Scientist: How does a small helical protein hold on to a surface where oily side chains sit among negatively charged ones? That is the problem posed by this site on the archaeal UPF0146 protein IPdc08_01798.

The target sequence is: MQEILEYILKNYSSASKIVEVGVGNHTEVLTKLKEKIDGEVTGVDIKDLKGIDRDDIFNPKLEIYRRAELIYAIRPEPELYPALKKIARYVKADLIIRPFSGDCCLDIEGLKLVNYGREFFYIMKG

The starting minibinder is: MSYAELVERFRELFGELEMPEEIREQMRLILELMKRPSRKYYRMGVFYYQLIKRLKREGKREKIAFAIRHFAGRLAAQ

This is the structural model for those sequences.
């Protein structure tokens, strides 16, 4: 988690729009990015959560994602990966997924596994 | 594609794969657990079906075995 925050701040600090998908109850990264990045930083989840836009990534409200330079997700279930890839490709955003530790060996089409610090991320350039 | 069609696609795909008995046991477990349809099982199934089909085309037998174990484990944890 801390490594993904560091990676985003290092590589996307000047991004005008960043979206986190599947925020759930773990708002630490989102909160820190909102503090550190001047651009728009928003979170979405399929559940209706305070301070979080409600959205189903399988039937997305495209305006949420339009013009995002980065879409990221922390420990999404793997069946969400195709929907994440689809929306990121459609809006021409980079995609970062921090997988569950057991999911990093699935060999996912179009996603490159990158080592950063003690973490692995799946990355797809927009 | 219906849930029943997805399960039939898995039967066909699993029948085409040459895997050790341990993996064939996982294949049978997947099919047994999928007898109870759900939206989550449908979404999981579509993901693993497409993943395994691609891995088969690319000849990545060990990755196929991992994917099958992974899918069975997730279904069993439901």
């Amino acid at each position: 988690m801390q490594e993904i925050l560091e990676y985003i701040l290092k590589n996307y600090s000047s991004a005008s729009k960043i979206v986190e998908v599947g925020v759930g109850n773990h708002t630490e990264v989102l909160t820190k990015l909102k503090e550190k990045i001047d651009g728009e930083v928003t979170g979405v989840d399929i559940k209706d959560l305070k301070g979080i836009d409600r959205d189903d990534i399988f039937n997305p409200k495209l305006e949420i994602y339009r013009r995002a330079e980065l879409i990221y997700a922390i420990r999404p279930e793997p069946e969400l990966y195709p929907a994440l890839k689809k929306i990121a490709r459609y809006v021409k955003a980079d995609l970062i997924i921090r997988p569950f530790s057991g999911d990093c060996c699935l060999d996912i089409e179009g996603l490159k596994l990158v080592n950063y610090g003690r973490e692995f991320f799946y990355i797809m350039k927009g | 594609m219906s849930y029943a069609e997805l399960v039939e696609r898995f039967r066909e795909l699993f029948g085409e794969l040459e895997m050790p008995e341990e993996i064939r046991e996982q294949m049978r477990l997947i099919l047994e657990l999928m007898k109870r349809p759900s939206r989550k099982y449908y979404r999981m199934g579509v993901f693993y079906y497409q993943l395994i089909k691609r891995l088969k085309r690319e000849g990545k037998r060990e990755k196929i075995a991992f994917a099958i174990r992974h899918f069975a484990g997730r279904l069993a944890a439901q």

Colleague: Every structure and binding effect I describe is computed, with nothing measured. The binder meets the site with its third and fourth helices. Its Phe47, Leu51 and Phe66 gather around the target's Leu106, while its Arg54 and Lys60 pair with the target's Asp107. The binder's Arg74 forms salt bridges with the target's Glu77 and Glu79.

Scientist: What happens with leucine 51 to glutamine, in the binder's third helix?

Colleague: Predicted binding is about the same, so the parent sequence, meaning the best design so far, stays. Leucine rests against the target's Leu106, whereas glutamine hydrogen bonds to the backbone of the target's Asp107. The binder's Glu58 also stops crowding that aspartate's like charge. These polar gains may offset the lost packing.

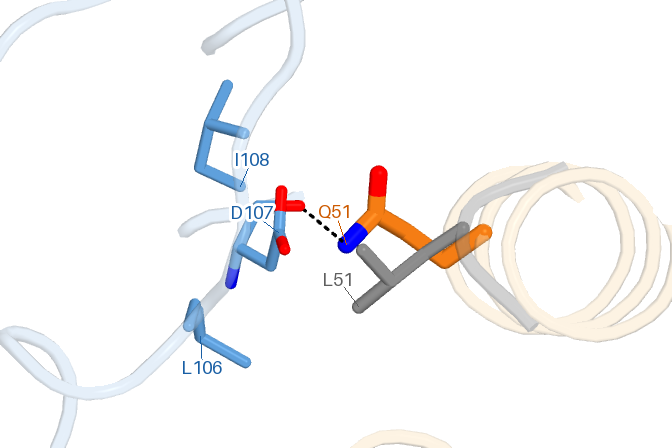
Leucine 51 to glutamine is shown with the old side chain gray, the new one orange, and the target's Leu106, Asp107 and Ile108 blue. Dashes in these pictures mark polar contacts in a single prediction; the text goes by what most predictions agree on, which may be fewer bonds.

Scientist: And histidine 70 to asparagine, in the fourth helix?

Colleague: That replacement is predicted to boost binding, and the candidate becomes the parent sequence. Like histidine, asparagine hydrogen bonds to the target's Asp103 and touches its Leu106, but it also bonds to the backbone of the target's Gly102. The compact amide probably suits this helical stretch better. The binder's Glu58 again loses its closeness to the target's Asp107, though that came with no net gain in the previous candidate.

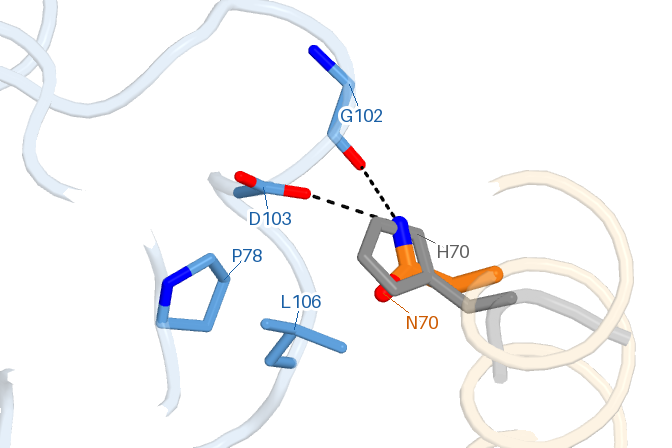
Histidine 70 to asparagine is shown with the target's Pro78, Gly102, Asp103 and Leu106.

Scientist: How does phenylalanine 47 to leucine fare?

Colleague: It is predicted to diminish binding sharply. From the third helix, the ring spans the target's Pro78, Glu79, Pro82, Leu106 and Ile108. With leucine there is no reliable bound arrangement, so I cannot describe new contacts. A smaller, branched side chain may be unable to cover that patch, despite being hydrophobic.

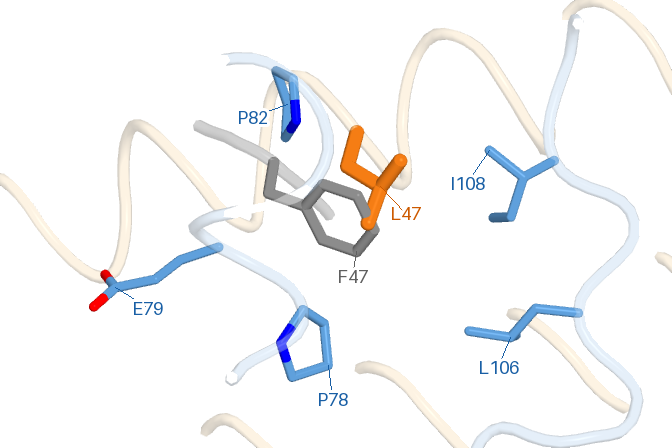
Phenylalanine 47 to leucine is shown among the target's Pro78, Glu79, Pro82, Leu106 and Ile108.

Scientist: What about arginine 54 to lysine, further along that helix?

Colleague: Predicted binding is greatly diminished. Arginine makes a salt bridge with the target's Asp107, hydrogen bonds to its backbone and lies against the target's Glu109. Lysine retains only the Glu109 contact. Elsewhere, the binder's Leu51 reaches the target's Ile108, and the binder's Glu58 is near Asp107 again. Arginine's broad guanidinium group can engage side chain and backbone together, which seems to matter beyond its charge.

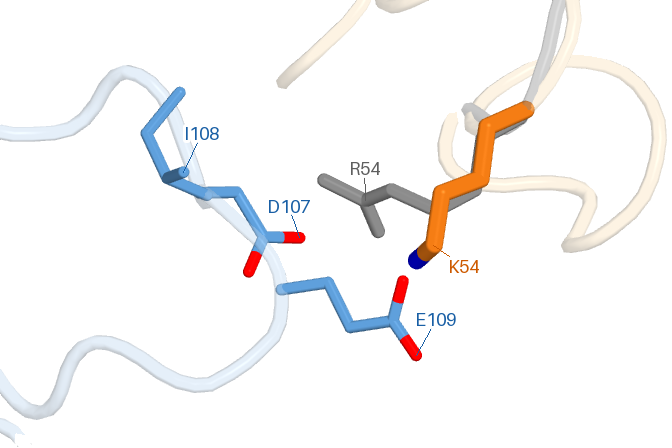
Arginine 54 to lysine is shown beside the target's Asp107, Ile108 and Glu109.

Scientist: In the loop after that helix, what does lysine 60 to alanine do?

Colleague: It is expected to diminish binding greatly. The salt bridge to the target's Asp107 disappears, and alanine finds no lasting contact. The binder's Met44 and Phe47 gain packing on the target's Glu79 and Tyr81, respectively, but its Glu58 sits near Asp107. Losing the charge pair may be part of the cost.

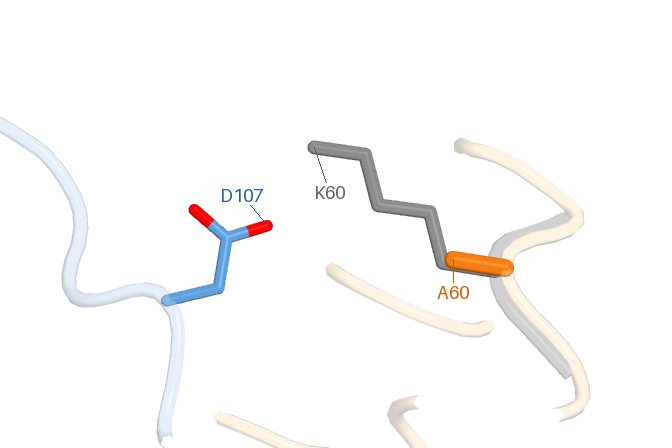
Lysine 60 to alanine is shown with the target's Asp107.

Scientist: And lysine 60 to arginine?

Colleague: This too is predicted to diminish binding by a wide margin. Arginine preserves the salt bridge to the target's Asp107, and the binder's Met44 gains contact with the target's Glu79. The contacts do not explain the loss, but a salt bridge alone is apparently insufficient here.

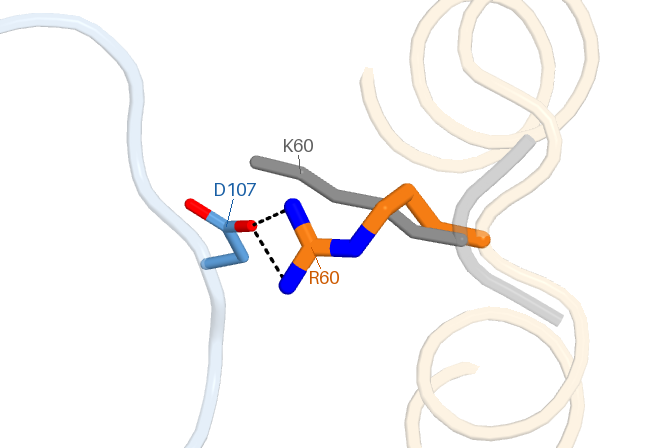
Lysine 60 to arginine is shown with the target's Asp107.

Scientist: What comes of leucine 29 to arginine, in the second helix?

Colleague: Predicted binding is essentially unchanged, and the parent sequence stays. Neither residue keeps in contact with the target, so the added charge has no steady partner there.

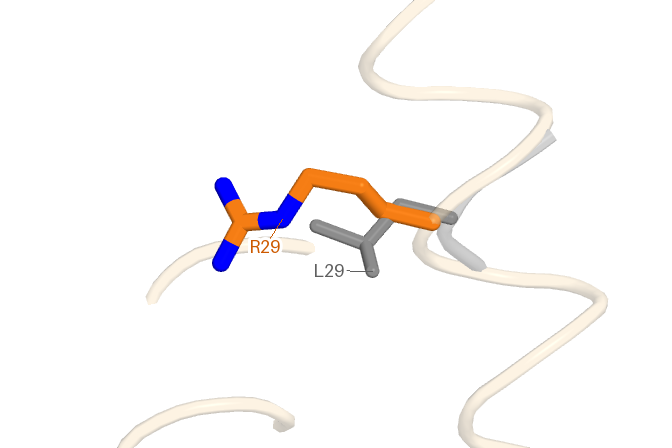
Leucine 29 to arginine is shown, with no target residue near enough to draw.

Scientist: And glutamine 26 to alanine, in the same helix?

Colleague: The prediction is again neutral, and the replacement is not kept. Neither the amide nor the methyl group engages the target consistently.

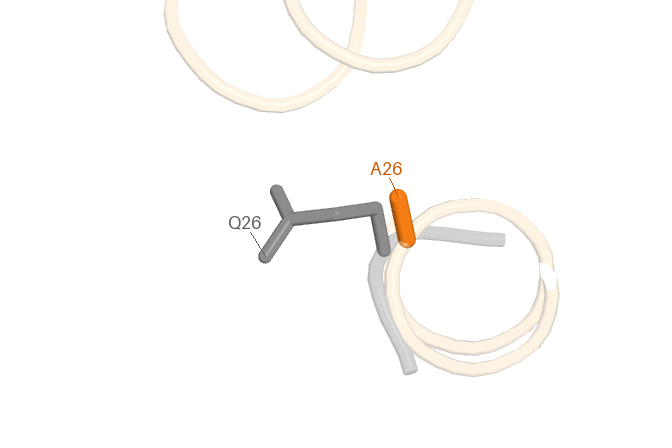
Glutamine 26 to alanine is shown, with no target residue in drawing range.

Scientist: Back in the third helix, how about tyrosine 41 to leucine?

Colleague: Modelled binding holds about level, so tyrosine remains. Although this helix carries much of the interface, neither side chain at this position settles against the target.

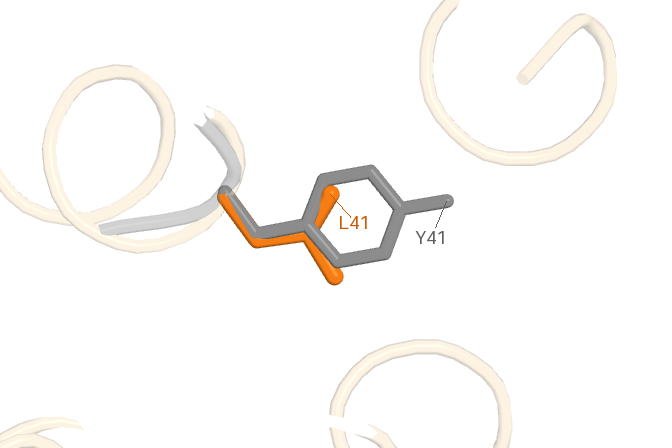
Tyrosine 41 to leucine is shown, with no target residue close enough to include.

Scientist: What is the effect of lysine 63 to alanine, in the fourth helix?

Colleague: It is predicted to diminish binding severely. In the parent sequence, this lysine hydrogen bonds to the backbone of the target's Cys105 and lies along its Asp107. The alanine candidate cannot be placed on the target with confidence. A methyl group presumably lacks the reach for that packing, and it cannot donate a hydrogen bond.

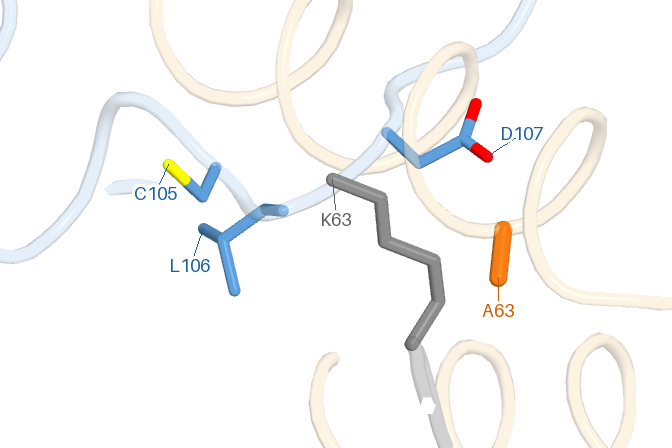
Lysine 63 to alanine, overlaid on the parent sequence's pose, is shown with the target's Cys105, Leu106 and Asp107.

Scientist: What about leucine 51 to lysine?

Colleague: Binding is predicted to diminish steeply. Leucine sits against the target's Leu106, while lysine yields no trustworthy arrangement. Since neutral glutamine is tolerated in the starting design, the trouble may be the greater cost of burying a charge beside a hydrophobic residue.

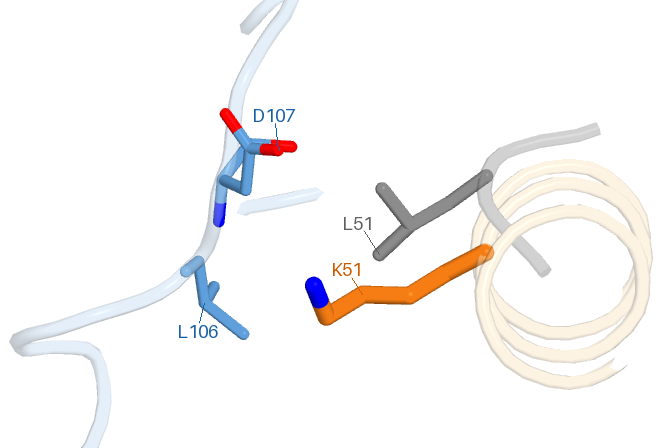
Leucine 51 to lysine is shown near the target's Leu106 and Asp107.

Scientist: And lysine 60 to glutamate?

Colleague: That is predicted to diminish binding. Glutamate has no stable target contact, and the target's Asp107 loses its salt bridges to the binder's Lys60 and Arg54, along with packing from the binder's Leu55. The binder's Glu58 is near that aspartate, but its Lys63 now pairs with it. This might explain why reversing the charge costs less than alanine or arginine does.

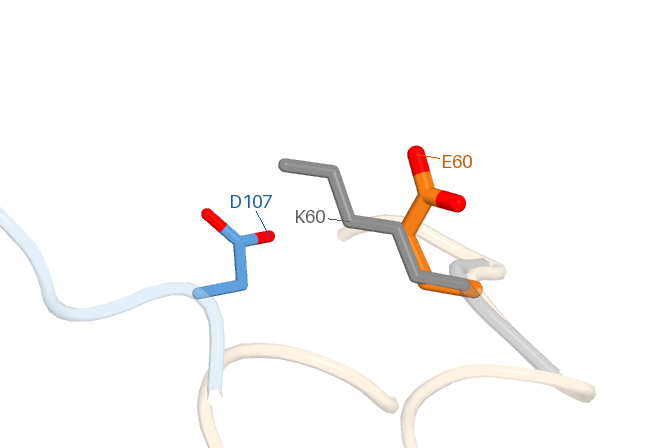
Lysine 60 to glutamate is shown with the target's Asp107.

Scientist: How does glycine 73 to arginine fare, in the fourth helix?

Colleague: It is predicted to boost binding, and it joins Asn70 in the parent sequence. Glycine makes no lasting contact, whereas arginine forms a salt bridge with the target's Asp103. The gain plausibly comes from a long, positive side chain reaching an acid that the binder's Asn70 already hydrogen bonds to.

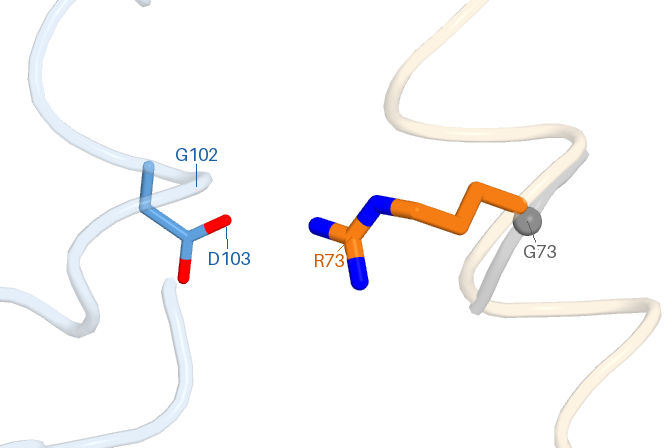
Glycine 73 to arginine is shown beside the target's Gly102 and Asp103.

Scientist: What does leucine 51 to glutamine do in this parent sequence?

Colleague: Here it is predicted to diminish binding. Glutamine exchanges packing against the target's Leu106 for hydrogen bonds to the backbone of that residue and Asp107. The contacts leave it unclear why this costs more than before, but a replacement that is neutral in one background need not be so in another.

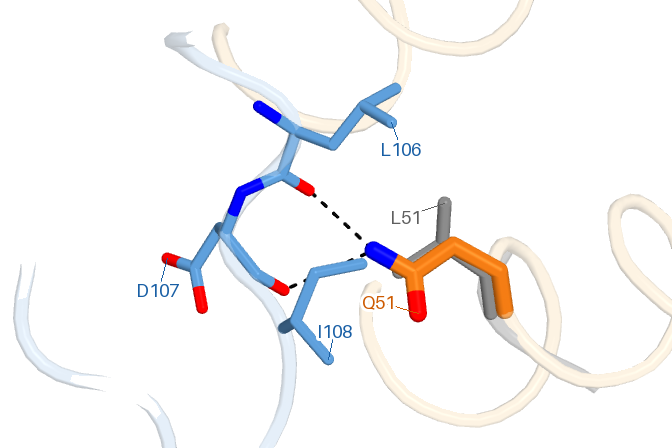
Leucine 51 to glutamine is shown with the target's Leu106, Asp107 and Ile108.

Scientist: And tyrosine 41 to valine?

Colleague: Little change in binding is expected, and tyrosine stays. Like tyrosine and leucine, valine has no persistent contact with the target, which probably explains the tolerance.

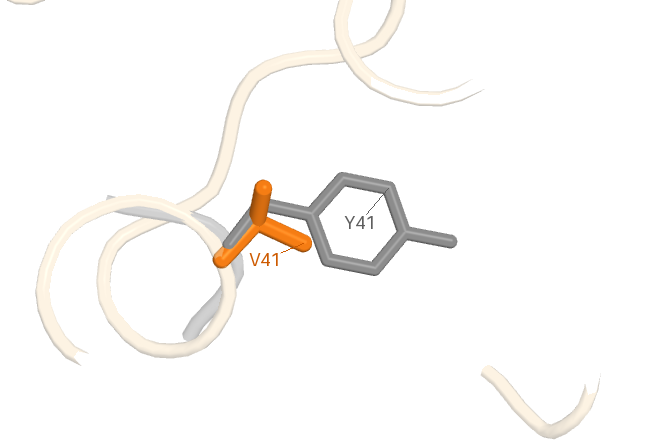
Tyrosine 41 to valine is shown, with no target residue near enough to draw.

Scientist: What about lysine 60 to histidine?

Colleague: Predicted binding diminishes. Histidine, shorter and mostly uncharged, only grazes the target's Asp107, and the binder's Lys63 takes up a salt bridge there instead. As with glutamate, that may soften the loss.

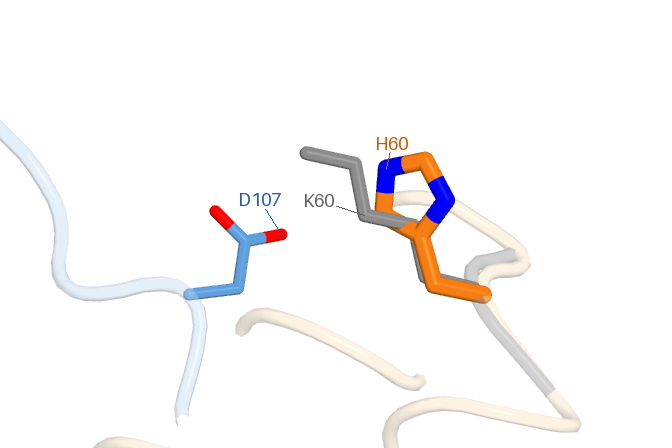
Lysine 60 to histidine is shown with the target's Asp107.

Scientist: Which design comes out best overall?

Colleague: It is the candidate carrying histidine 70 to asparagine and glycine 73 to arginine. It is predicted to bind better than the starting design, and its interface is modelled with confidence.

Its sequence is: MSYAELVERFRELFGELEMPEEIREQMRLILELMKRPSRKYYRMGVFYYQLIKRLKREGKREKIAFAIRNFARRLAAQ

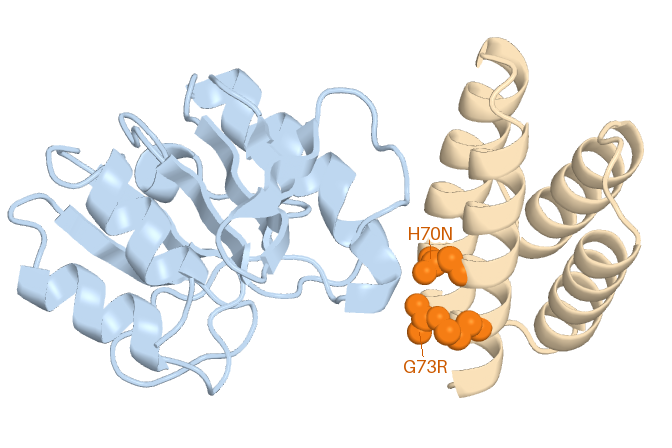
The final complex is shown with the target pale blue, the binder pale orange, and the binder's changed side chains, Asn70 and Arg73, as orange spheres.

Scientist: So what does this target want from a binder?

Colleague: The predictions favor a hydrophobic centre bordered by precisely placed positive charges. In the centre, that means the binder's aromatic Phe47 and aliphatic Leu51 against the target's Leu106. Around the target's Asp107, it means the binder's Arg54, Lys60 and Lys63. At the target's Gly102 and Asp103, it means a small amide at binder position 70 and an arginine at 73. The binder's Lys40, Arg43, Leu55, Phe66 and Arg74 also touch the target in the final model, but no candidate tests them.

The predictions argue against shrinking the binder's Phe47 to leucine, making position 51 polar or charged, trimming Lys63, or replacing Arg54 or Lys60, even with a residue of the same charge. Binder positions 26, 29 and 41 tolerate the replacements tried but offer no predicted gain.